# Reading a minibinder interface on an HD family hydrolase

The surface that the binder covers on this HD family hydrolase is formed mainly by two helices and a long loop, with nonpolar side chains lying among polar and charged ones. A 65-residue minibinder meets it with its own first and second helices. All structures and binding outcomes here come from computation, and none from measurement.

Target sequence: MPYIQTLSGKHINYIDIQHDDIVIEDIATALSHICRFAGHLPEFYSVAQHSVLVSQLVPAEFALEALLHDAPEAYCQDIPAPLKRLLPDYQRVEAYVDSVIRAKFGLPAHQHPTVKYADLVMLGTERRDLEIDDGTVWPVLEGIPPTDMFTIIPLRPGQAYGLFMARFNELMEIRKCA

Starting binder sequence: GEITEYRRELLELMEEKFGDNPELFYMAFRLISRASNIEKLRALREAVENAKDEEELREAFRALR

Co-folded model of the target and the binder:
Amino acid sequence: MPYIQTLSGKHINYIDIQHDDIVIEDIATALSHICRFAGHLPEFYSVAQHSVLVSQLVPAEFALEALLHDAPEAYCQDIPAPLKRLLPDYQRVEAYVDSVIRAKFGLPAHQHPTVKYADLVMLGTERRDLEIDDGTVWPVLEGIPPTDMFTIIPLRPGQAYGLFMARFNELMEIRKCA
Amino acid sequence: GEITEYRRELLELMEEKFGDNPELFYMAFRLISRASNIEKLRALREAVENAKDEEELREAFRALR
């Protein structure tokens, strides 16, 4: 009753998650299957791809945190902020899941402001590149320009999975050599 | 637009030819998405088309960085 089964066969109990229940391949798989913007896009664009791109907008020391900043969504889904605000029990569970993931991968308990800023830059870049800009002002993006570093090319789930895993492995190698 | 569609086609070619290698796909993806002009994209396409194996492609990509 109180658990879900992941693709790797782990049982996730949302009130008592074990360290070994968190497997990066499960996160990458789930995030690659979740469409951003609750699916309100002309074509599929995954949380996995979003996560990789955000990791490219921060200094190397924050890149793993940036890659994993939406990892709780692998277990909790991507709930729009207005809806999430109405769901305090969900917010508590999501925060717990986030804390377990952060501990698993040696990340700080609190999100660094640099990661938050990069996420907003990416939101603006997604608005520019994913055909969802209707000319209305988004106050959250005021003063935050999109990046010129790249143009977003939406990927299929399998491509996004591979991209996520390749980035994760790259960043884990960097940590070994630091 | 037209450059965006060229990038999509190039990623499809990359996956068709070398799709079992996520690390190589990631290298290609970064280069293709960051290419700001058609000359760079044509050079990348030539590298993908001409490479006989993954090692030749990696060398070509390093030269095009």

Each trial alters the parent, meaning the best design so far. Substitutions are always in the binder.

## Trial 1

What does Pro22Trp do in the binder's second helix?

Prediction: The modelled interface improves greatly, and this design becomes the parent. Proline rests against target Gly162, whereas tryptophan covers both Gly162 and Gln159. Glycine has no side chain, so it probably leaves room for a broad ring to lie against the target helix. Binder Phe25 also gains contact with target Leu163, and binder Arg30 is no longer close to the like-charged target Arg167.

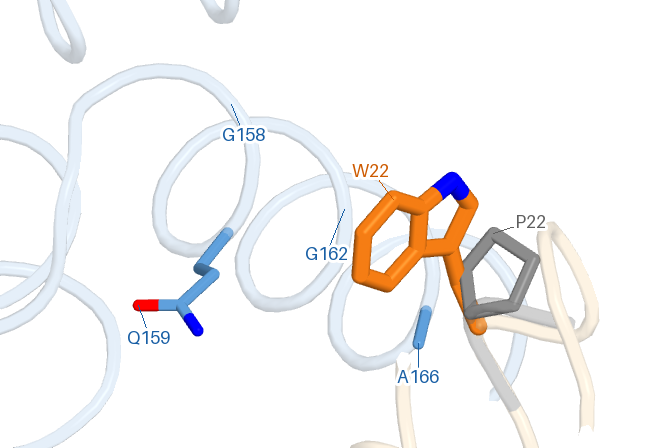
Pro22Trp beside target Gln159 and Gly162, with the old side chain in gray, the new one in orange and target residues in blue. Here and below, any dashes link polar atoms that lie close in one sampled model; the text follows the consensus of the predictions, so the two can differ.

## Trial 2

How does the design respond to Phe29Gln, further along that helix?

Prediction: Predicted affinity falls, so Phe29 stays. Its ring lies against a nonpolar patch made of target Leu53, Leu155 and Leu163, of which glutamine reaches only Leu163. A flexible, polar amide seems a poor replacement for an aromatic ring here.

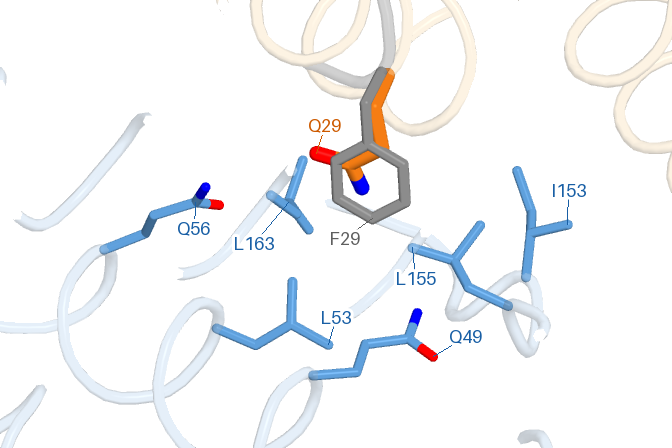
Phe29Gln with target Leu53, Leu155 and Leu163.

## Trial 3

What follows from Arg8Asp in the binder's first helix?

Prediction: The variant is expected to be a weaker binder and is dropped. Arginine forms a salt bridge with target Glu43, while the short, negative aspartate only grazes target Ile153. Losing the charge pair is the likely cost.

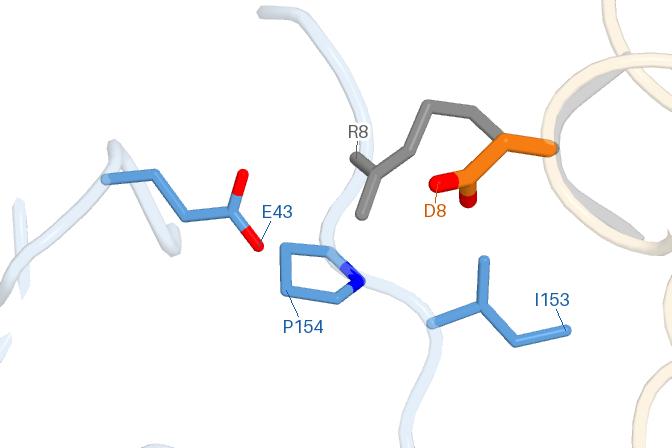
Arg8Asp with target Glu43 and Ile153.

## Trial 4

What is the effect of Leu11Ala, also in the first helix?

Prediction: The modelled interface deteriorates sharply, and Leu11 is retained. Leucine sits against Ile153 in the target's long loop. Alanine loses that contact and merely brushes target Gln159, which suggests that nonpolar bulk is needed to reach the loop.

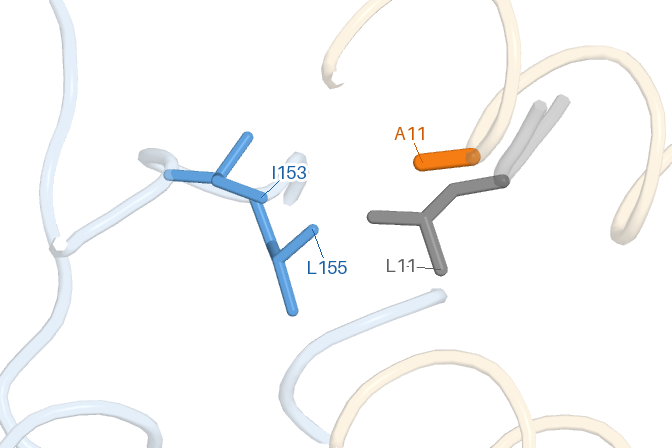
Leu11Ala with target Ile153 and Leu155.

## Trial 5

How does Arg7Leu, one helical turn earlier, fare?

Prediction: Predicted affinity drops steeply, leaving the parent as it is. Arg7 leans on target Ile153, a partner that might seem to suit leucine, yet the variant cannot be placed reliably on the target. Arginine's length or charge may matter, but its contacts do not explain so large a loss.

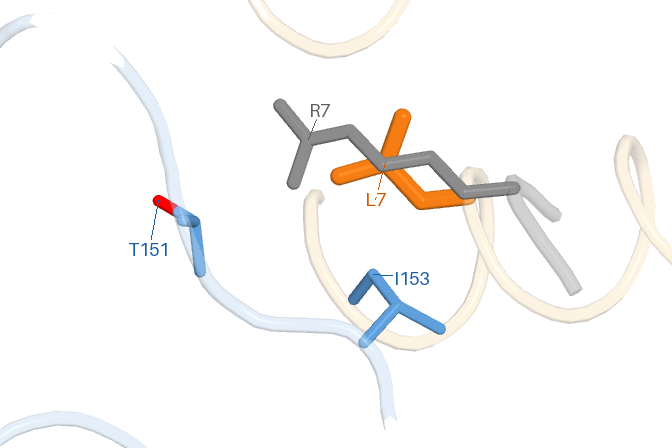
Arg7Leu with target Thr151 and Ile153.

## Trial 6

What happens when Glu15Arg in the first helix accompanies Tyr26Phe in the second?

Prediction: This is expected to be a much weaker binder, and neither substitution is kept. In the parent, Glu15 forms a salt bridge with target Arg156 and a hydrogen bond with target Gln159. Tyr26 hydrogen-bonds to target Gln56 and lies across target Leu163, Ala166 and Arg167.

The variant's binding position is uncertain, so its contacts are unknown. Arg15 could repel Arg156, and phenylalanine lacks tyrosine's hydrogen-bonding hydroxyl, but the blame cannot be divided between them.

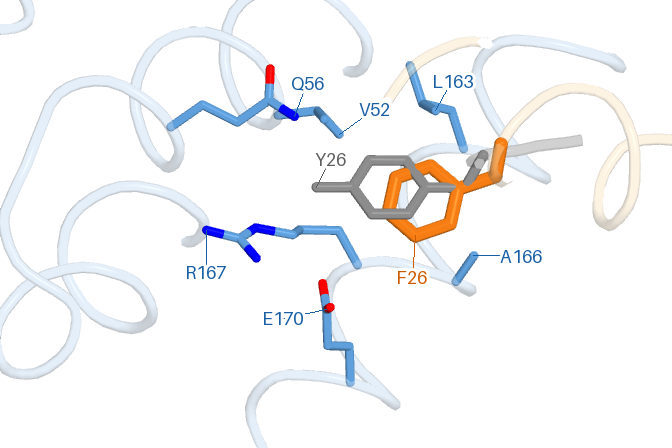
Tyr26Phe with target Gln56, Leu163, Ala166 and Arg167.

## Trial 7

What about Glu15Asp with Tyr26Thr at the same positions?

Prediction: Predicted affinity falls a long way, and the pair is discarded. Again the model finds no dependable arrangement for the complex. Aspartate keeps glutamate's charge on a shorter side chain, while threonine gives up the ring that covers target Leu163, Ala166 and Arg167. Losing the ring is a plausible cause, though this trial does not isolate it.

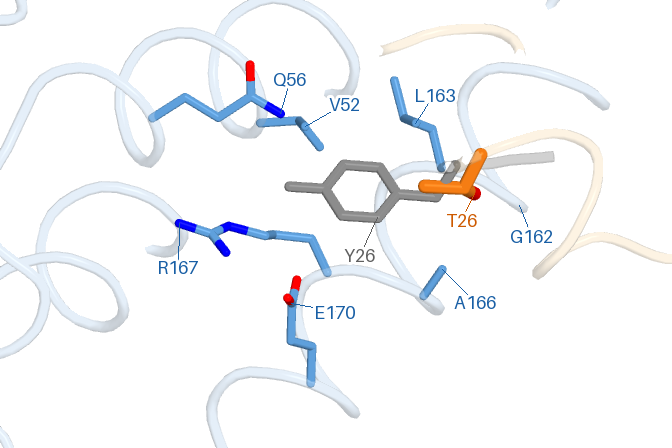
Tyr26Thr with target Gln56, Leu163, Ala166 and Arg167.

## Trial 8

What does Phe29Leu do in the second helix?

Prediction: The modelled interface deteriorates severely, so phenylalanine remains. Leucine is chemically compatible with the target leucines around Phe29, but the variant has no trustworthy binding position. Taken with the glutamine result, this suggests that the site needs an aromatic ring's size and flat shape. The contacts do not show why leucine fares worse than glutamine.

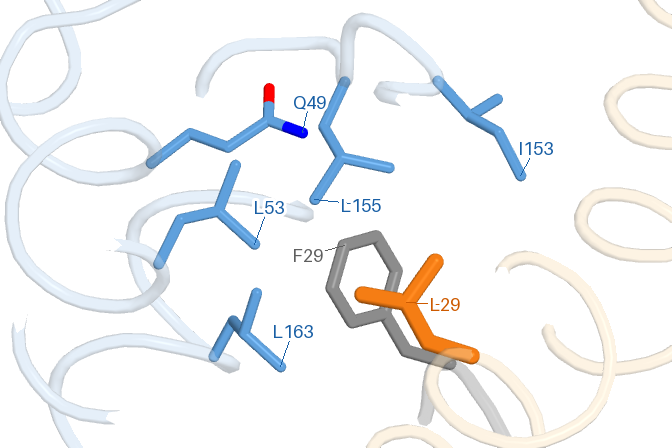
Phe29Leu with target Leu53, Leu155 and Leu163.

## Trial 9

How does Arg8Glu in the first helix compare with the parent?

Prediction: A weaker binder is expected, and Arg8 stays. The salt bridge to target Glu43 gives way to negative charges lying close together. Both acidic replacements lower predicted affinity, consistent with Glu43 favoring a positive partner.

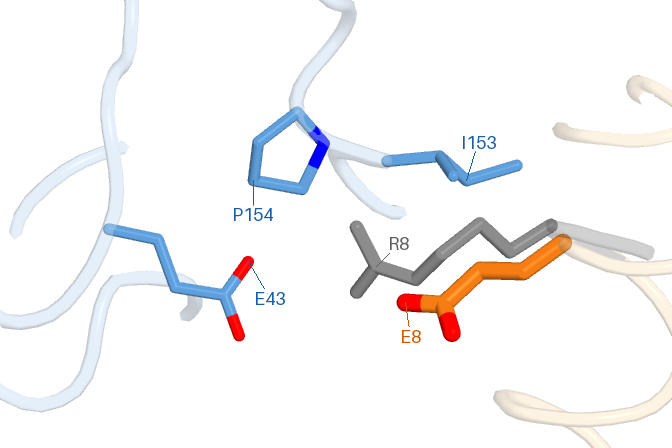
Arg8Glu with target Glu43, Ile153 and Pro154.

## Trial 10

What comes of Tyr26Arg in the second helix?

Prediction: Predicted affinity declines, and tyrosine is kept. Arginine preserves the hydrogen bond to target Gln56 and the contacts with Leu163, Ala166 and Arg167, and it adds a salt bridge to target Glu170. However, its charge sits near that of Arg167, and binder Phe25 loses touch with Leu163. These costs, perhaps with the loss of a rigid ring, appear to outweigh the salt bridge.

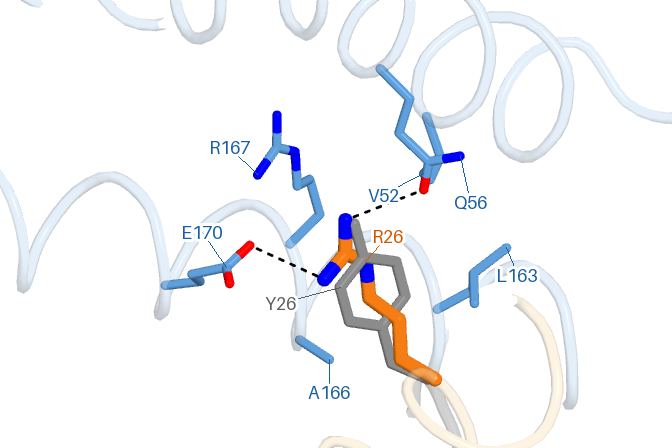
Tyr26Arg with target Gln56, Arg167 and Glu170.

## Trial 11

How does Arg30Asn, a turn further along the second helix, affect the design?

Prediction: The variant is expected to be a stronger binder and becomes the parent. Arginine only skims target Gln56, whereas asparagine hydrogen-bonds to it. Binder Tyr26 also recovers a hydrogen bond to target Glu170 that is present in the starting design. A compact, neutral amide seems to fit this polar spot better than a long, charged side chain.

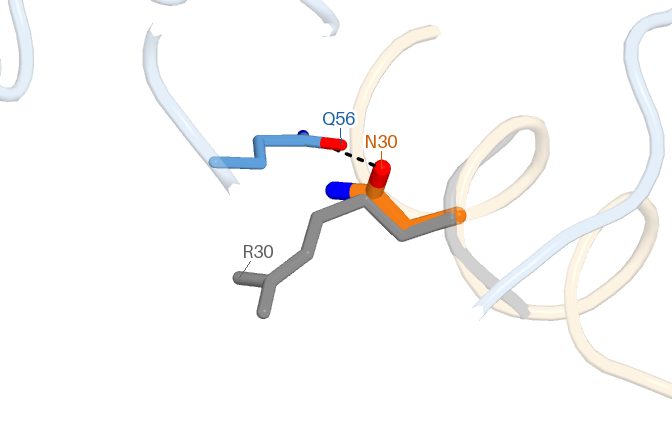
Arg30Asn with target Gln56.

## Trial 12

What results from pairing Glu12Leu in the first helix with Tyr26Arg?

Prediction: The modelled interface deteriorates, and neither change is carried forward. Glu12 has a salt bridge to target Arg156 and a hydrogen bond to target Gln159, while leucine makes only glancing contact with them. Arg26 again pairs with target Glu170 but lies near the positive Arg167. Binder Phe25 loses target Leu163, and binder Arg34 loses target Gln56 and Met149.

Tyr26Arg is unfavorable by itself on the earlier parent, so the separate cost of Glu12Leu is unknown.

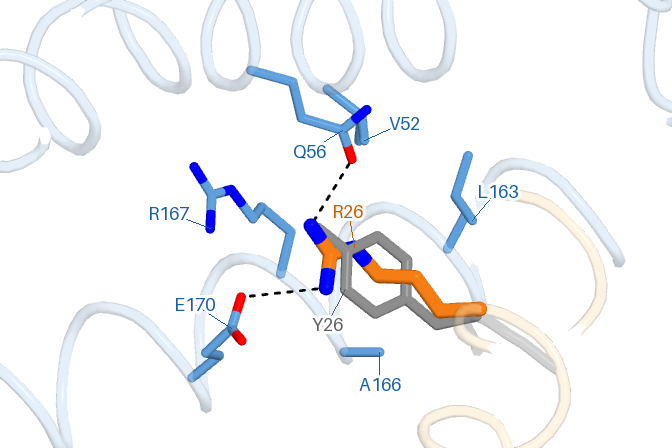
Tyr26Arg with target Gln56, Leu163, Arg167 and Glu170.

## Trial 13

What happens with Glu15Ser in the first helix and Phe29Tyr in the second?

Prediction: Predicted affinity rises, and both substitutions enter the parent. Ser15 keeps a hydrogen bond to target Gln159 but gives up the salt bridge to Arg156. Tyr29 stays against target Leu155 and Leu163, trades contact with Leu53 for Ile153, and hydrogen-bonds to Gln49 and the backbone of Ile153. Binder Trp22 shifts from target Gln159 toward Tyr161 and Met165, while binder Ser33 loses contact with Ile153.

Tyrosine plausibly helps by keeping the ring and adding a hydroxyl with polar partners in reach. Neither substitution is tested alone, however, so the credit belongs to the pair.

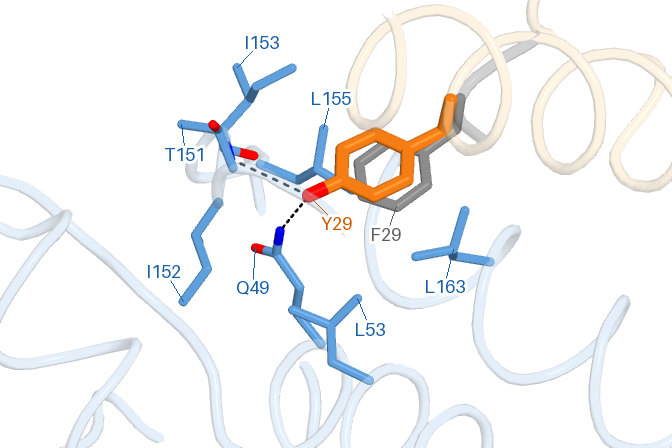
Phe29Tyr with target Gln49, Ile153, Leu155 and Leu163.

## Trial 14

What is the outcome of Arg8Lys in the first helix?

Prediction: Predicted affinity is about the same, so the parent stands. Lysine preserves the salt bridge to target Glu43, and binder Glu12 picks up a hydrogen bond to target Gln159. Set beside the acidic variants, this suggests that positive charge matters more than which basic residue supplies it.

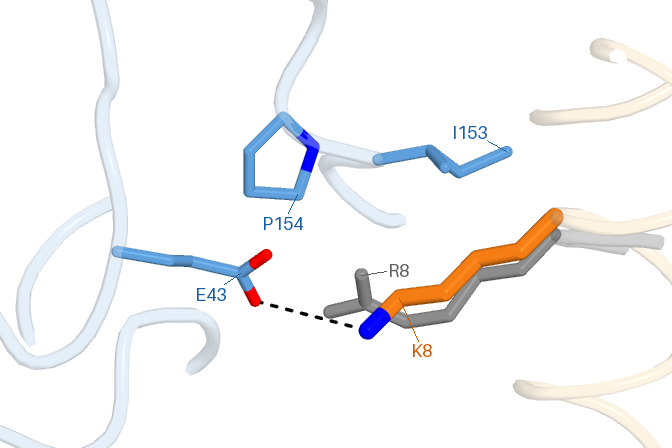
Arg8Lys with target Glu43, Ile153 and Pro154.

## Trial 15

How does the design take Trp22His in the second helix?

Prediction: The modelled interface holds roughly steady, and Trp22 remains. Histidine still lies against target Tyr161 and Gly162 but does not reach Met165. A smaller aromatic ring apparently suffices to cover the surface at the glycine.

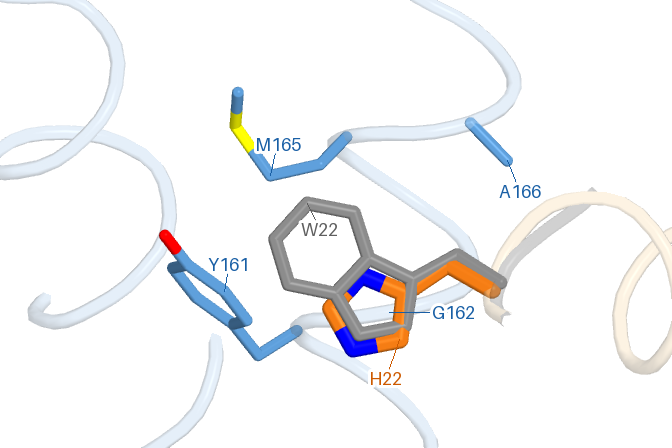
Trp22His with target Tyr161, Gly162 and Met165.

## Trial 16

What do Thr4Lys and Arg8Lys do together in the first helix?

Prediction: The variant is expected to bind about as well as the parent and is not adopted. Thr4 has no consistent target contact, whereas Lys4 forms a salt bridge with target Glu131. Lys8 keeps the bridge to target Glu43, and binder Glu12 again hydrogen-bonds to target Gln159. Since Arg8Lys alone is neutral, the new bridge seems to add little, perhaps because water competes for charges at the interface's edge.

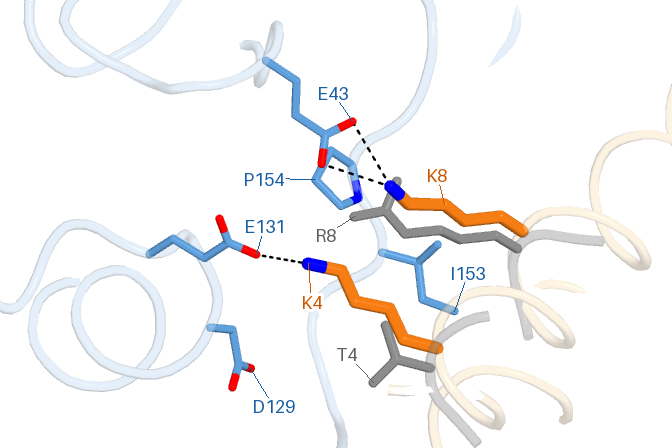
Thr4Lys and Arg8Lys with target Glu43 and Glu131.

## Trial 17

What does Arg7Lys do in the first helix?

Prediction: There is little change in predicted affinity, and Arg7 is retained. Lysine rests against target Ile153 as arginine does. Both offer a long carbon chain with a positive tip, a combination that leucine lacks and that this position appears to prefer.

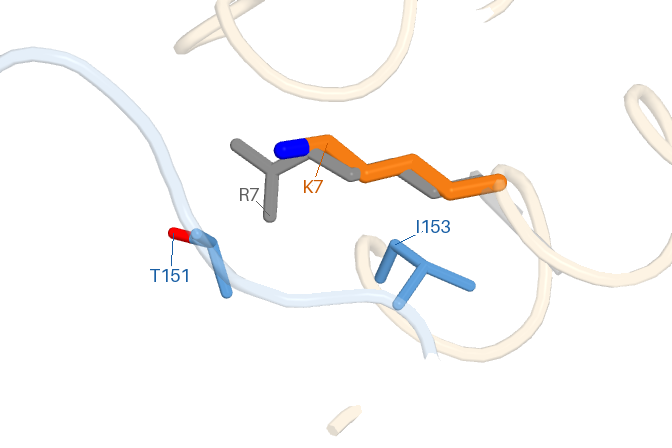
Arg7Lys with target Thr151 and Ile153.

## The resulting design

The best design comes from trial 13 and carries Glu15Ser, Pro22Trp, Phe29Tyr and Arg30Asn. It is expected to be a much stronger binder than the starting design, and its interface is modelled with confidence.

Final binder sequence: GEITEYRRELLELMSEKFGDNWELFYMAYNLISRASNIEKLRALREAVENAKDEEELREAFRALR

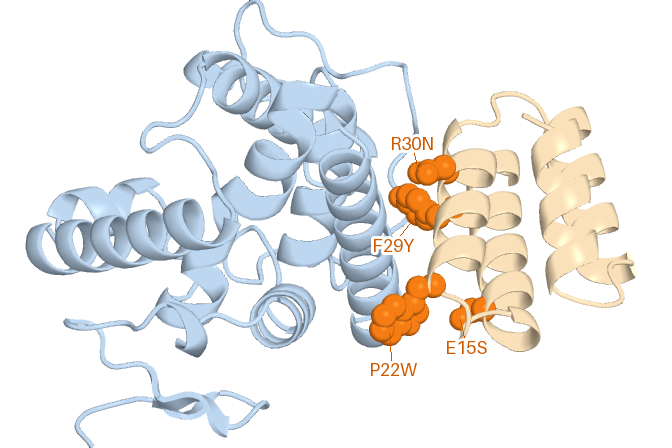
The final complex, with the target in pale blue, the binder in pale orange and side chains that differ from the start as orange spheres.

## What this target wants from a binder

On the binder's second helix, the predictions favor aromatic rings: tryptophan or histidine at position 22 over target Gly162, tyrosine at 26 across target Leu163, Ala166 and Arg167, and a ring at 29 against target Leu155 and Leu163. Tyrosine at 29 is favored together with serine at 15, and asparagine at 30 suits target Gln56. Binder Phe25, Ser33 and Arg34 also contact the target, but no substitution tests them.

On the first helix, the predictions favor leucine at 11 and arginine or lysine at 7, both against target Ile153, with a positive residue at 8 facing target Glu43. Binder Glu12 pairs with target Arg156, although its contribution is not isolated.

They argue against an acid at 8, leucine at 7, alanine at 11, arginine at 26, and glutamine or leucine at 29. Extra salt bridges bring no clear predicted gain in these trials, so keeping the rings and the contacts with Ile153 appears to be the higher priority.